# Fitting a nanobody to a Klebsiella helix-turn-helix regulator

How do you grip a surface made largely of serines, acidic side chains and exposed backbone, with only a little hydrocarbon between them? Polar groups give up their water reluctantly, so a binder that covers them must offer well-placed partners in return. That is the problem posed by this site on a helix-turn-helix transcriptional regulator from Klebsiella.

Target sequence: MNIKPSGELGKKLKSIRVSEGISQSVLSDLTGISISTIKKYESGIIEPGGVTLRRFTTHQSFKKYTLWLMSDETSEAAGQVAPRLNFDEGDTNEH

Starting nanobody: DVQLVESGGGLVQPGGSLRLSCAASESITSKYARAWYRQGPGEQRELVAVIMIGDNEHYADSVKGRFTISRDNAKNMVYLLMSNLRPEDTAVYYCNRDDNGPWGQGTQVTVSS

A model of the two together, with the target as the first chain:
Amino acid sequence: MNIKPSGELGKKLKSIRVSEGISQSVLSDLTGISISTIKKYESGIIEPGGVTLRRFTTHQSFKKYTLWLMSDETSEAAGQVAPRLNFDEGDTNEH
Amino acid sequence: DVQLVESGGGLVQPGGSLRLSCAASESITSKYARAWYRQGPGEQRELVAVIMIGDNEHYADSVKGRFTISRDNAKNMVYLLMSNLRPEDTAVYYCNRDDNGPWGQGTQVTVSS
Repeated sequence: MNIKPSGELGKKLKSIRVSEGISQSVLSDLTGISISTIKKYESGIIEPGGVTLRRFTTHQSFKKYTLWLMSDETSEAAGQVAPRLNFDEGDTNEH
Repeated sequence: DVQLVESGGGLVQPGGSLRLSCAASESITSKYARAWYRQGPGEQRELVAVIMIGDNEHYADSVKGRFTISRDNAKNMVYLLMSNLRPEDTAVYYCNRDDNGPWGQGTQVTVSS
């Protein structure tokens, strides 16, 4: 029986990365997650586990997305935001 | 097709300061995070600092508190202010958005004791 991950968390991690304007390579350097693993998360091949999620939710640059990443909520009072998705790098056709 | 030109390197004594500059040939500074890397003799290139679109900054542990990254989107410039330099900071410094290149010539920083 082949059960595939939903890919929802991987898509959310990609949204965080794209919103900050960083490449998969820079994300690898910031988080310690290999580029190949990041690619698998973002394509939905594997689901991020708790260790991966902790690397994001405790990272100085990404912890502001914790509430959104885990529950789709935001809180301005707590400084918790959703990624801005006005930018699109390497995900769609580029001019 | 983006050209990146690093400048501002030089020879400095330990404890000294330098300000590196990175000029880009195209308007990329507002579209991408910008980063400084360095490569010491016989070493792999390593990330030193990143400034993200939202102006969040990240630094390697070895340079925290001593280096400051900044940018000027209107001029397509990225800067690295290096303070309290140590001999282990000796390296060629490169600006780039990621480690895949293309790389410029870099600018040499030498901290001699």

All structures and binding outcomes here are computed predictions, with no experiment behind them. Numbering is sequential along each chain and follows no antibody scheme.

At the start, the backbones of binder A33 (CDR1) and I53 (CDR2) hydrogen-bond to the backbones of target G21 and E20, respectively. CDR2 also reaches target L30 and S61, while CDR3 lies by target S23 and S25. Each round mutates the current lead, the best design so far.

Round 1. H58L/N100I changes a CDR2 histidine resting on target L30 and a CDR3 asparagine that grazes target S25. Predicted binding is reduced, and the pair is dropped. The model finds no reliable pose, so neither mutation can be singled out.

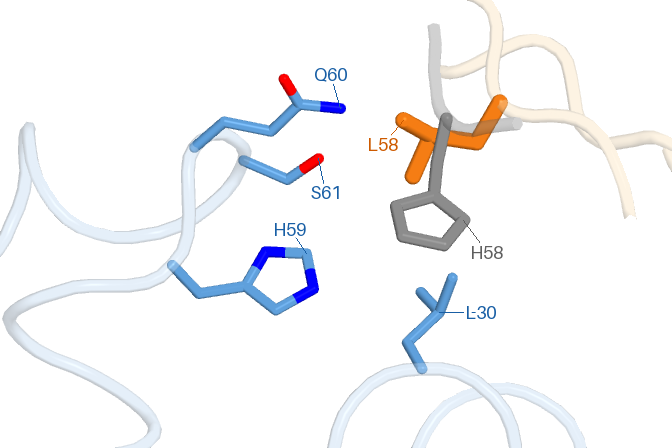
H58L beside target L30, H59, Q60 and S61, with the old side chain in gray, the new one in orange and target residues in blue. Each close-up shows one of several predicted models, with close polar atoms joined by dashes; the text counts only contacts that most of the models share.

Round 2. Y32S/M52H replaces a CDR1 tyrosine that brushes target G21 and a CDR2 methionine lying against target E20 and S61. The variant ranks worse and is set aside. Its placement is uncertain, though a rigid, polar ring may be a poor substitute for flexible methionine.

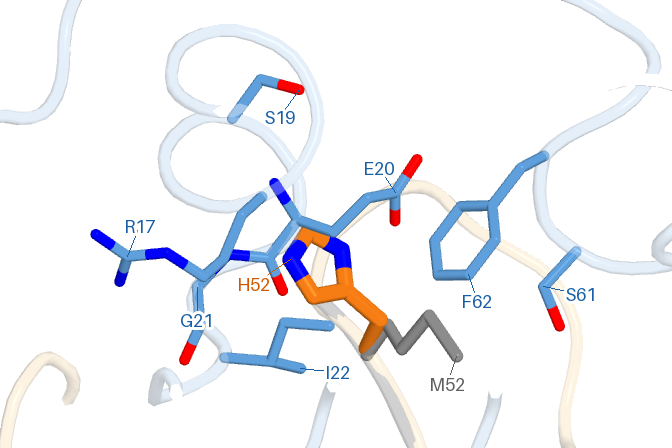
M52H overlaid on the earlier pose, near target E20, I22, S61 and F62.

Round 3. I53L alters the residue that bonds to the backbone of target E20 and touches E20, G21 and F87. Predicted affinity is higher, making this the current lead. Leucine keeps all but the F87 contact, and binder M52 gains target I22. Moving the side-chain branch away from the backbone may help the loop settle.

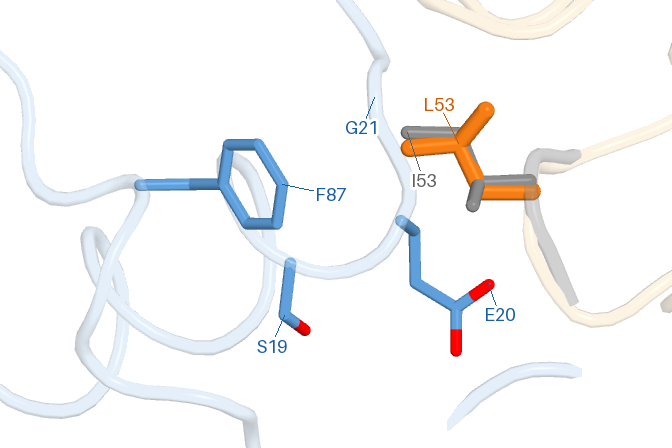
I53L with target S19, E20, G21 and F87.

Round 4. N56W swaps out a CDR2 asparagine that sits against target S61 and hydrogen-bonds to its backbone. By the model, the variant is much less likely to bind, and the lead stands. No dependable pose emerges; tryptophan may simply be too large here.

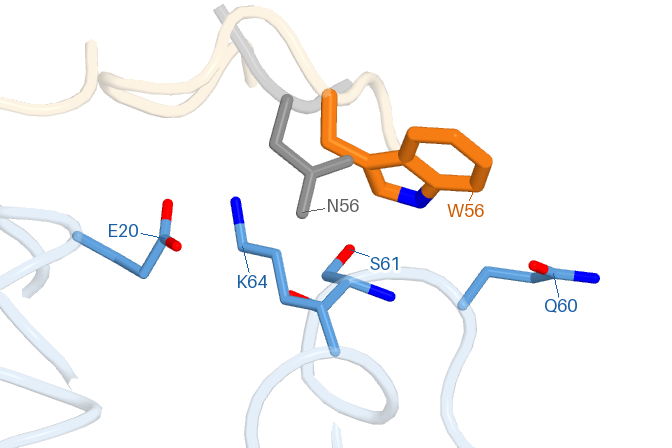
N56W near target E20, Q60, S61 and K64.

Round 5. M52E/L53D puts acids in place of the methionine touching target E20, I22, L30 and S61 and the leucine on target E20 and G21. It ranks far worse and is discarded. The model cannot place it with confidence, plausibly because hydrophobic contact is traded for negative charge beside a target glutamate.

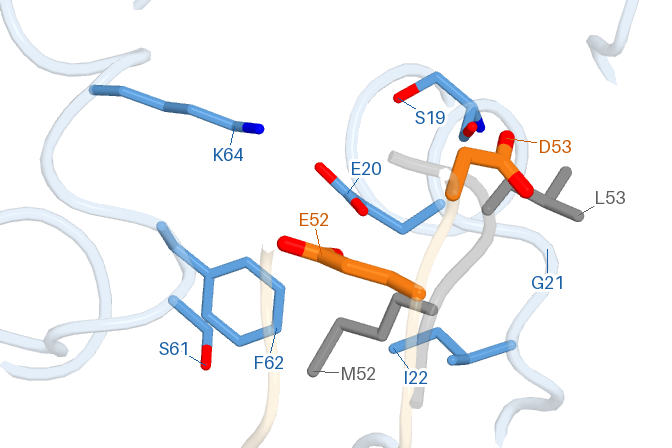
M52E/L53D overlaid on the earlier pose, around target E20, G21, I22 and S61.

Round 6. N56G/N100R removes the asparagine bonded to target S61 and replaces a CDR3 asparagine with no consistent target contact. Predicted binding is improved, and both mutations enter the lead. In a shifted pose, G56 only skims target S61 and R100 rests on target S23. Binder D98 gains contact with target I22 and further hydrogen bonds to S23. A better-seated CDR3 may explain the result, but the credit cannot be divided.

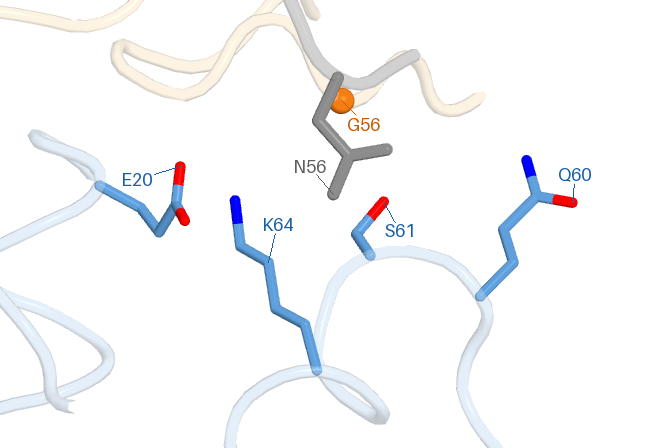
N56G near target E20, Q60, S61 and K64.

Round 7. L53K puts a positive charge where leucine lies against target E20 and G21. It is a poorer predicted binder, so leucine stays. Lysine keeps the backbone bond but forms no salt bridge with E20 and loses G21. The pose moves, taking binder M52 and D98 off target I22. Shape seems to matter more here than opposite charge.

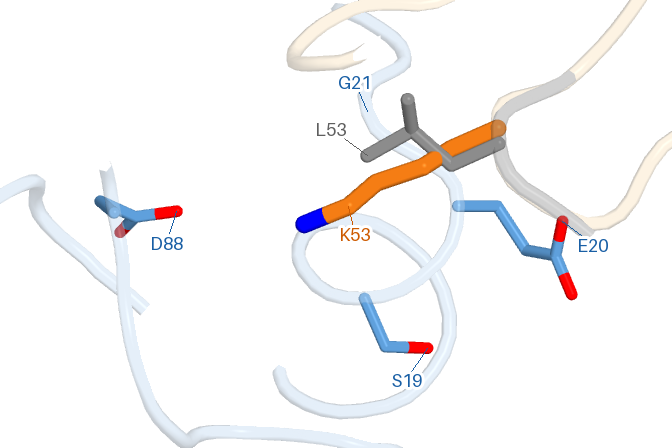
L53K with target S19, E20, G21 and D88.

Round 8. D98L replaces the CDR3 aspartate that touches target I22, S23 and V26 and hydrogen-bonds to both the backbone and side chain of S23. Predicted affinity is much lower, and the mutation is rejected. No trustworthy pose remains. Leucine is similar in size, which suggests that the carboxylate's hydrogen bonds are what count.

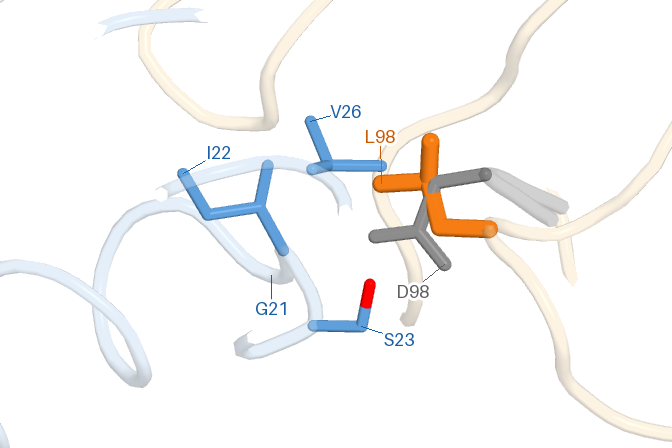
D98L beside target G21, I22, S23 and V26.

Round 9. H58N puts a smaller polar residue in place of the histidine on target L30. Predicted binding is essentially unchanged, and the lead keeps histidine. Asparagine holds L30 and hydrogen-bonds to target H59 and S61, while the backbone of binder E57 bonds to target Q60. Binder R100 leaves target S23, perhaps offsetting those gains.

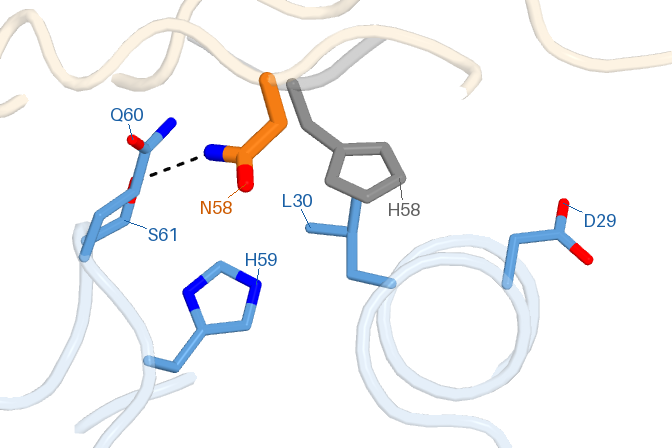
H58N with target L30, H59, Q60 and S61.

Round 10. M52Y brings an aromatic ring to the position nestled among target E20, I22, L30, S61 and F62. The variant ranks far worse and goes no further. Tyrosine hydrogen-bonds to S61 but loses F62, and the pose shifts. Binder V50 comes off target V26, and binder D98 loses part of its hold on target I22 and S23. The ring probably wedges the surfaces apart.

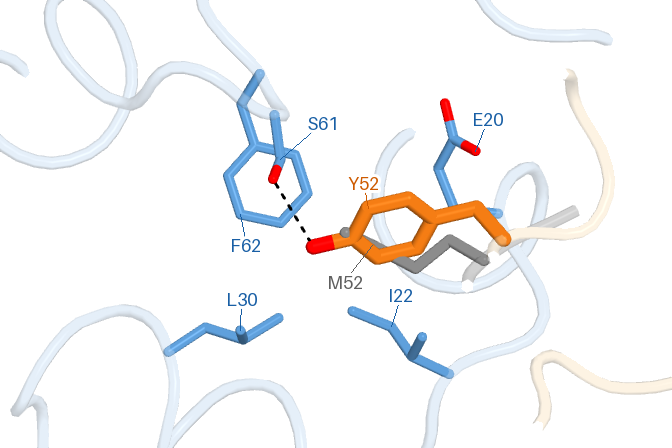
M52Y among target E20, I22, L30, S61 and F62.

Round 11. H58Y enlarges the ring that leans on target L30. It ranks about the same and is not adopted. Tyrosine makes the same contact, so this position appears to have room for bulk without rewarding it.

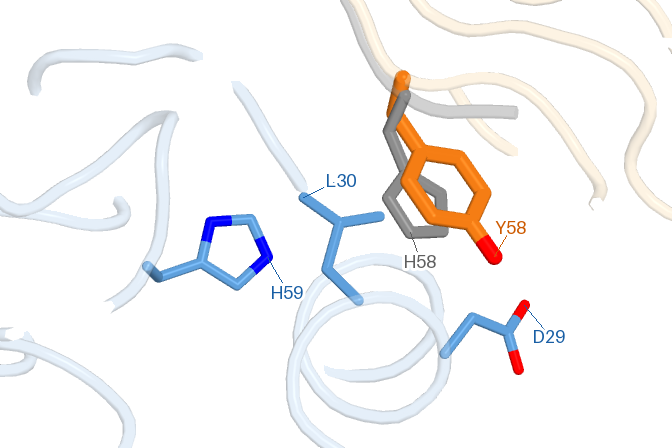
H58Y near target D29, L30 and H59.

Round 12. A33N lengthens the CDR1 alanine that touches target I22 and pairs its backbone with target G21. The result is a much poorer predicted binder, and alanine is retained. The backbone bond survives and asparagine adds contact with G21, but the pose changes and binder D98 loses target I22 and some of its bonding to S23. There seems to be little spare room here.

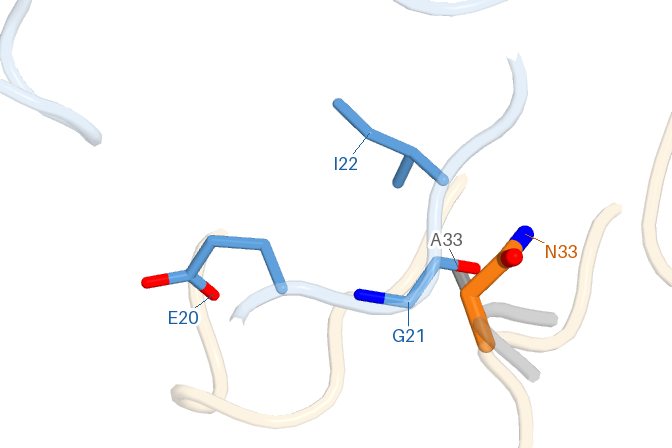
A33N against target E20, G21 and I22.

Round 13. G54S adds a side chain to a CDR2 glycine whose backbone hydrogen-bonds to target E20. Predicted affinity holds about level, so the lead is unaltered. Serine keeps that bond and adds others to target E20 and K64. These may be worth little more than the bonds to water they replace.

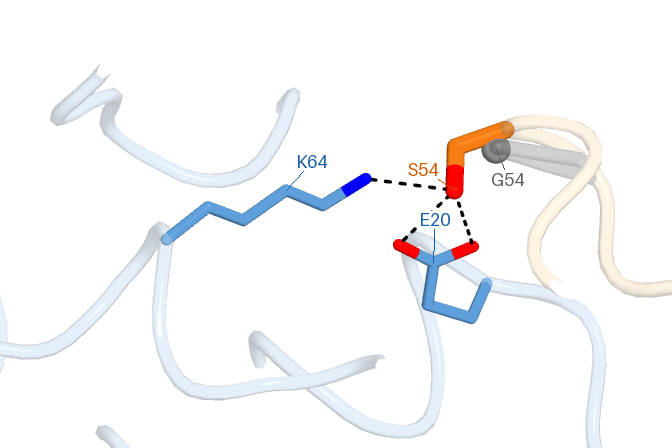
G54S with target E20 and K64.

Round 14. L53H sets an imidazole where leucine covers target E20 and G21. Predicted binding is sharply reduced, and leucine remains. The backbone bond persists, but the G21 contact goes, and binder D98 and R100 both lose interactions with target S23. As with lysine, a poorer fit over G21 may unsettle CDR3.

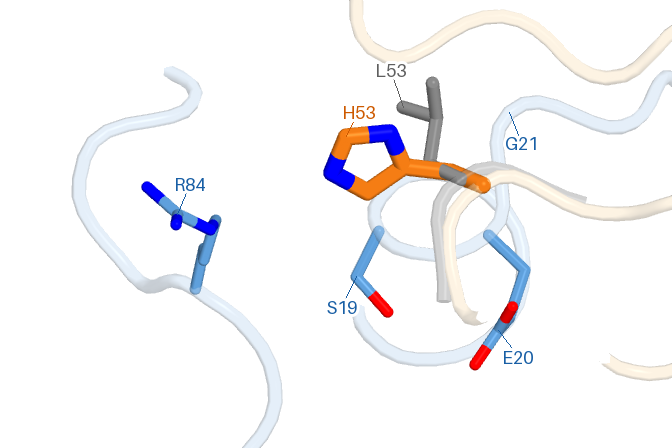
L53H near target S19, E20, G21 and R84.

Round 15. K31P/M52L changes a CDR1 lysine at the fringe of target G21 and the methionine among target E20, I22, L30, S61 and F62. By the model, this variant is more likely to bind, and it becomes the current lead. Proline still only grazes G21, leucine keeps just E20, L30 and F62, and binder D98 loses target I22 and a bond to S23. The contacts do not explain the gain, though either mutation might help by reducing flexibility.

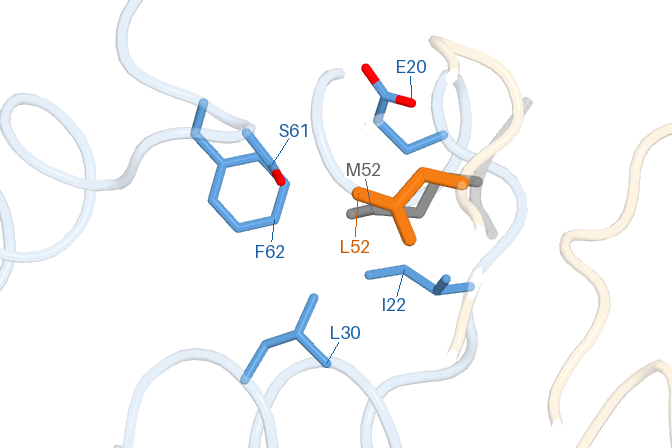
M52L among target E20, I22, L30, S61 and F62.

Round 16. Y32R/L53H replaces the tyrosine that skims target G21 and the leucine on target E20 and G21. It ranks far worse, and neither mutation is kept. Arginine makes only glancing contact with E20 and G21, while histidine again gives up G21. Round 14 suggests that L53H could account for the loss, leaving the effect of Y32R unclear.

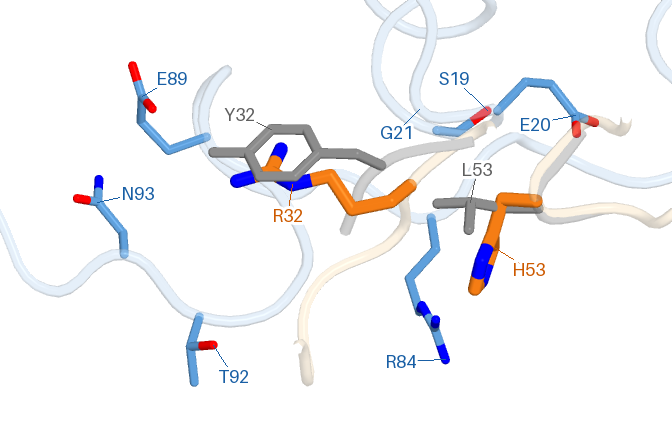
Y32R/L53H with target E20, G21, R84 and E89.

Round 17. L53G/R100K strips the side chain from the leucine on target E20 and G21 and exchanges an arginine now just brushing target S23. Predicted affinity is much lower, so the lead stays. Glycine retains only the backbone bond, and lysine finds no lasting partner. Lost leucine packing is the likelier cause, although the mutations are not separated.

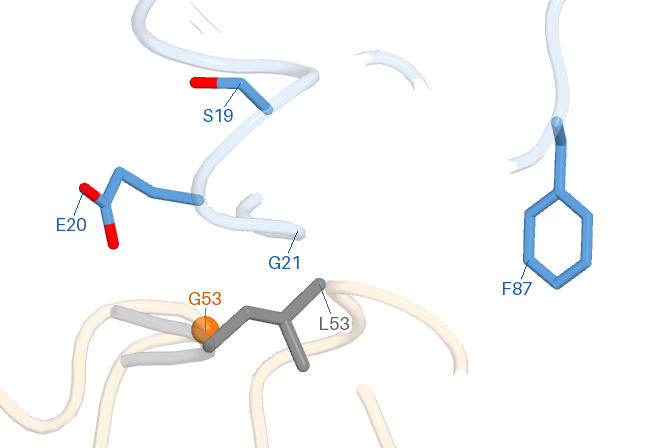
L53G near target S19, E20, G21 and F87.

Round 18. H58N again replaces the histidine on target L30, now in a lead carrying K31P/M52L. It is a better predicted binder and is kept. Asparagine touches L30 and hydrogen-bonds to target Q60 and S61. As the pose shifts, binder L47 leaves target D29, binder V50 meets L30, and binder D98 regains target I22. The contrast with round 9 suggests that asparagine's value depends on the residues around it.

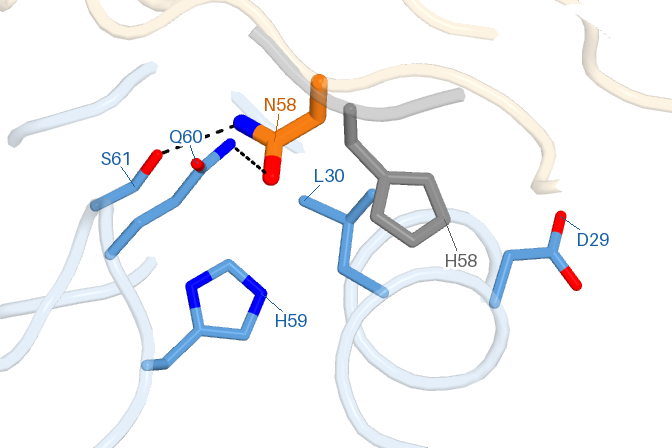
H58N with target D29, L30, Q60 and S61.

The best design overall carries K31P/M52L/I53L/N56G/H58N/N100R. It ranks far better than the start, and its interface is predicted with confidence.

Final nanobody: DVQLVESGGGLVQPGGSLRLSCAASESITSPYARAWYRQGPGEQRELVAVILLGDGENYADSVKGRFTISRDNAKNMVYLLMSNLRPEDTAVYYCNRDDRGPWGQGTQVTVSS

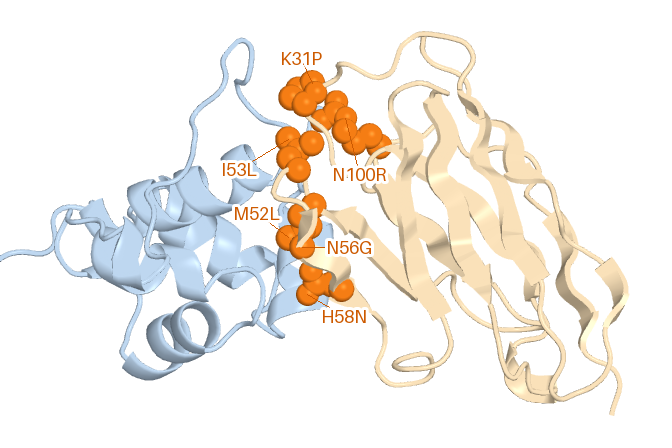
The whole final complex, with the target in pale blue, the binder in pale orange and side chains that differ from the start as orange spheres.

What does this target want? The predictions favor a binder that pairs closely with the loop backbone at target E20 and G21, through binder positions 53 and 33, with the backbone of 54 also bonding to E20. That arrangement does best with a small alanine at 33, leucine at 53 and a flexible or compact aliphatic residue at 52.

On either side, the model favors well-placed polar groups. Binder D98 hydrogen-bonds to target S23, supported by D99, and both touch target V26. Binder N58 and the backbone of E57 engage the loop at target Q60 and S61, while binder V50 and N58 cover target L30. G56 with R100, and P31 with L52, are supported only as pairs.

The predictions argue against rings at binder 52, bulk at 33 or 56, charge or histidine at 53, and a hydrophobic replacement for D98. They also give little reward for an extra hydrogen bond on its own, especially when making it disturbs the fit along target E20 to S23.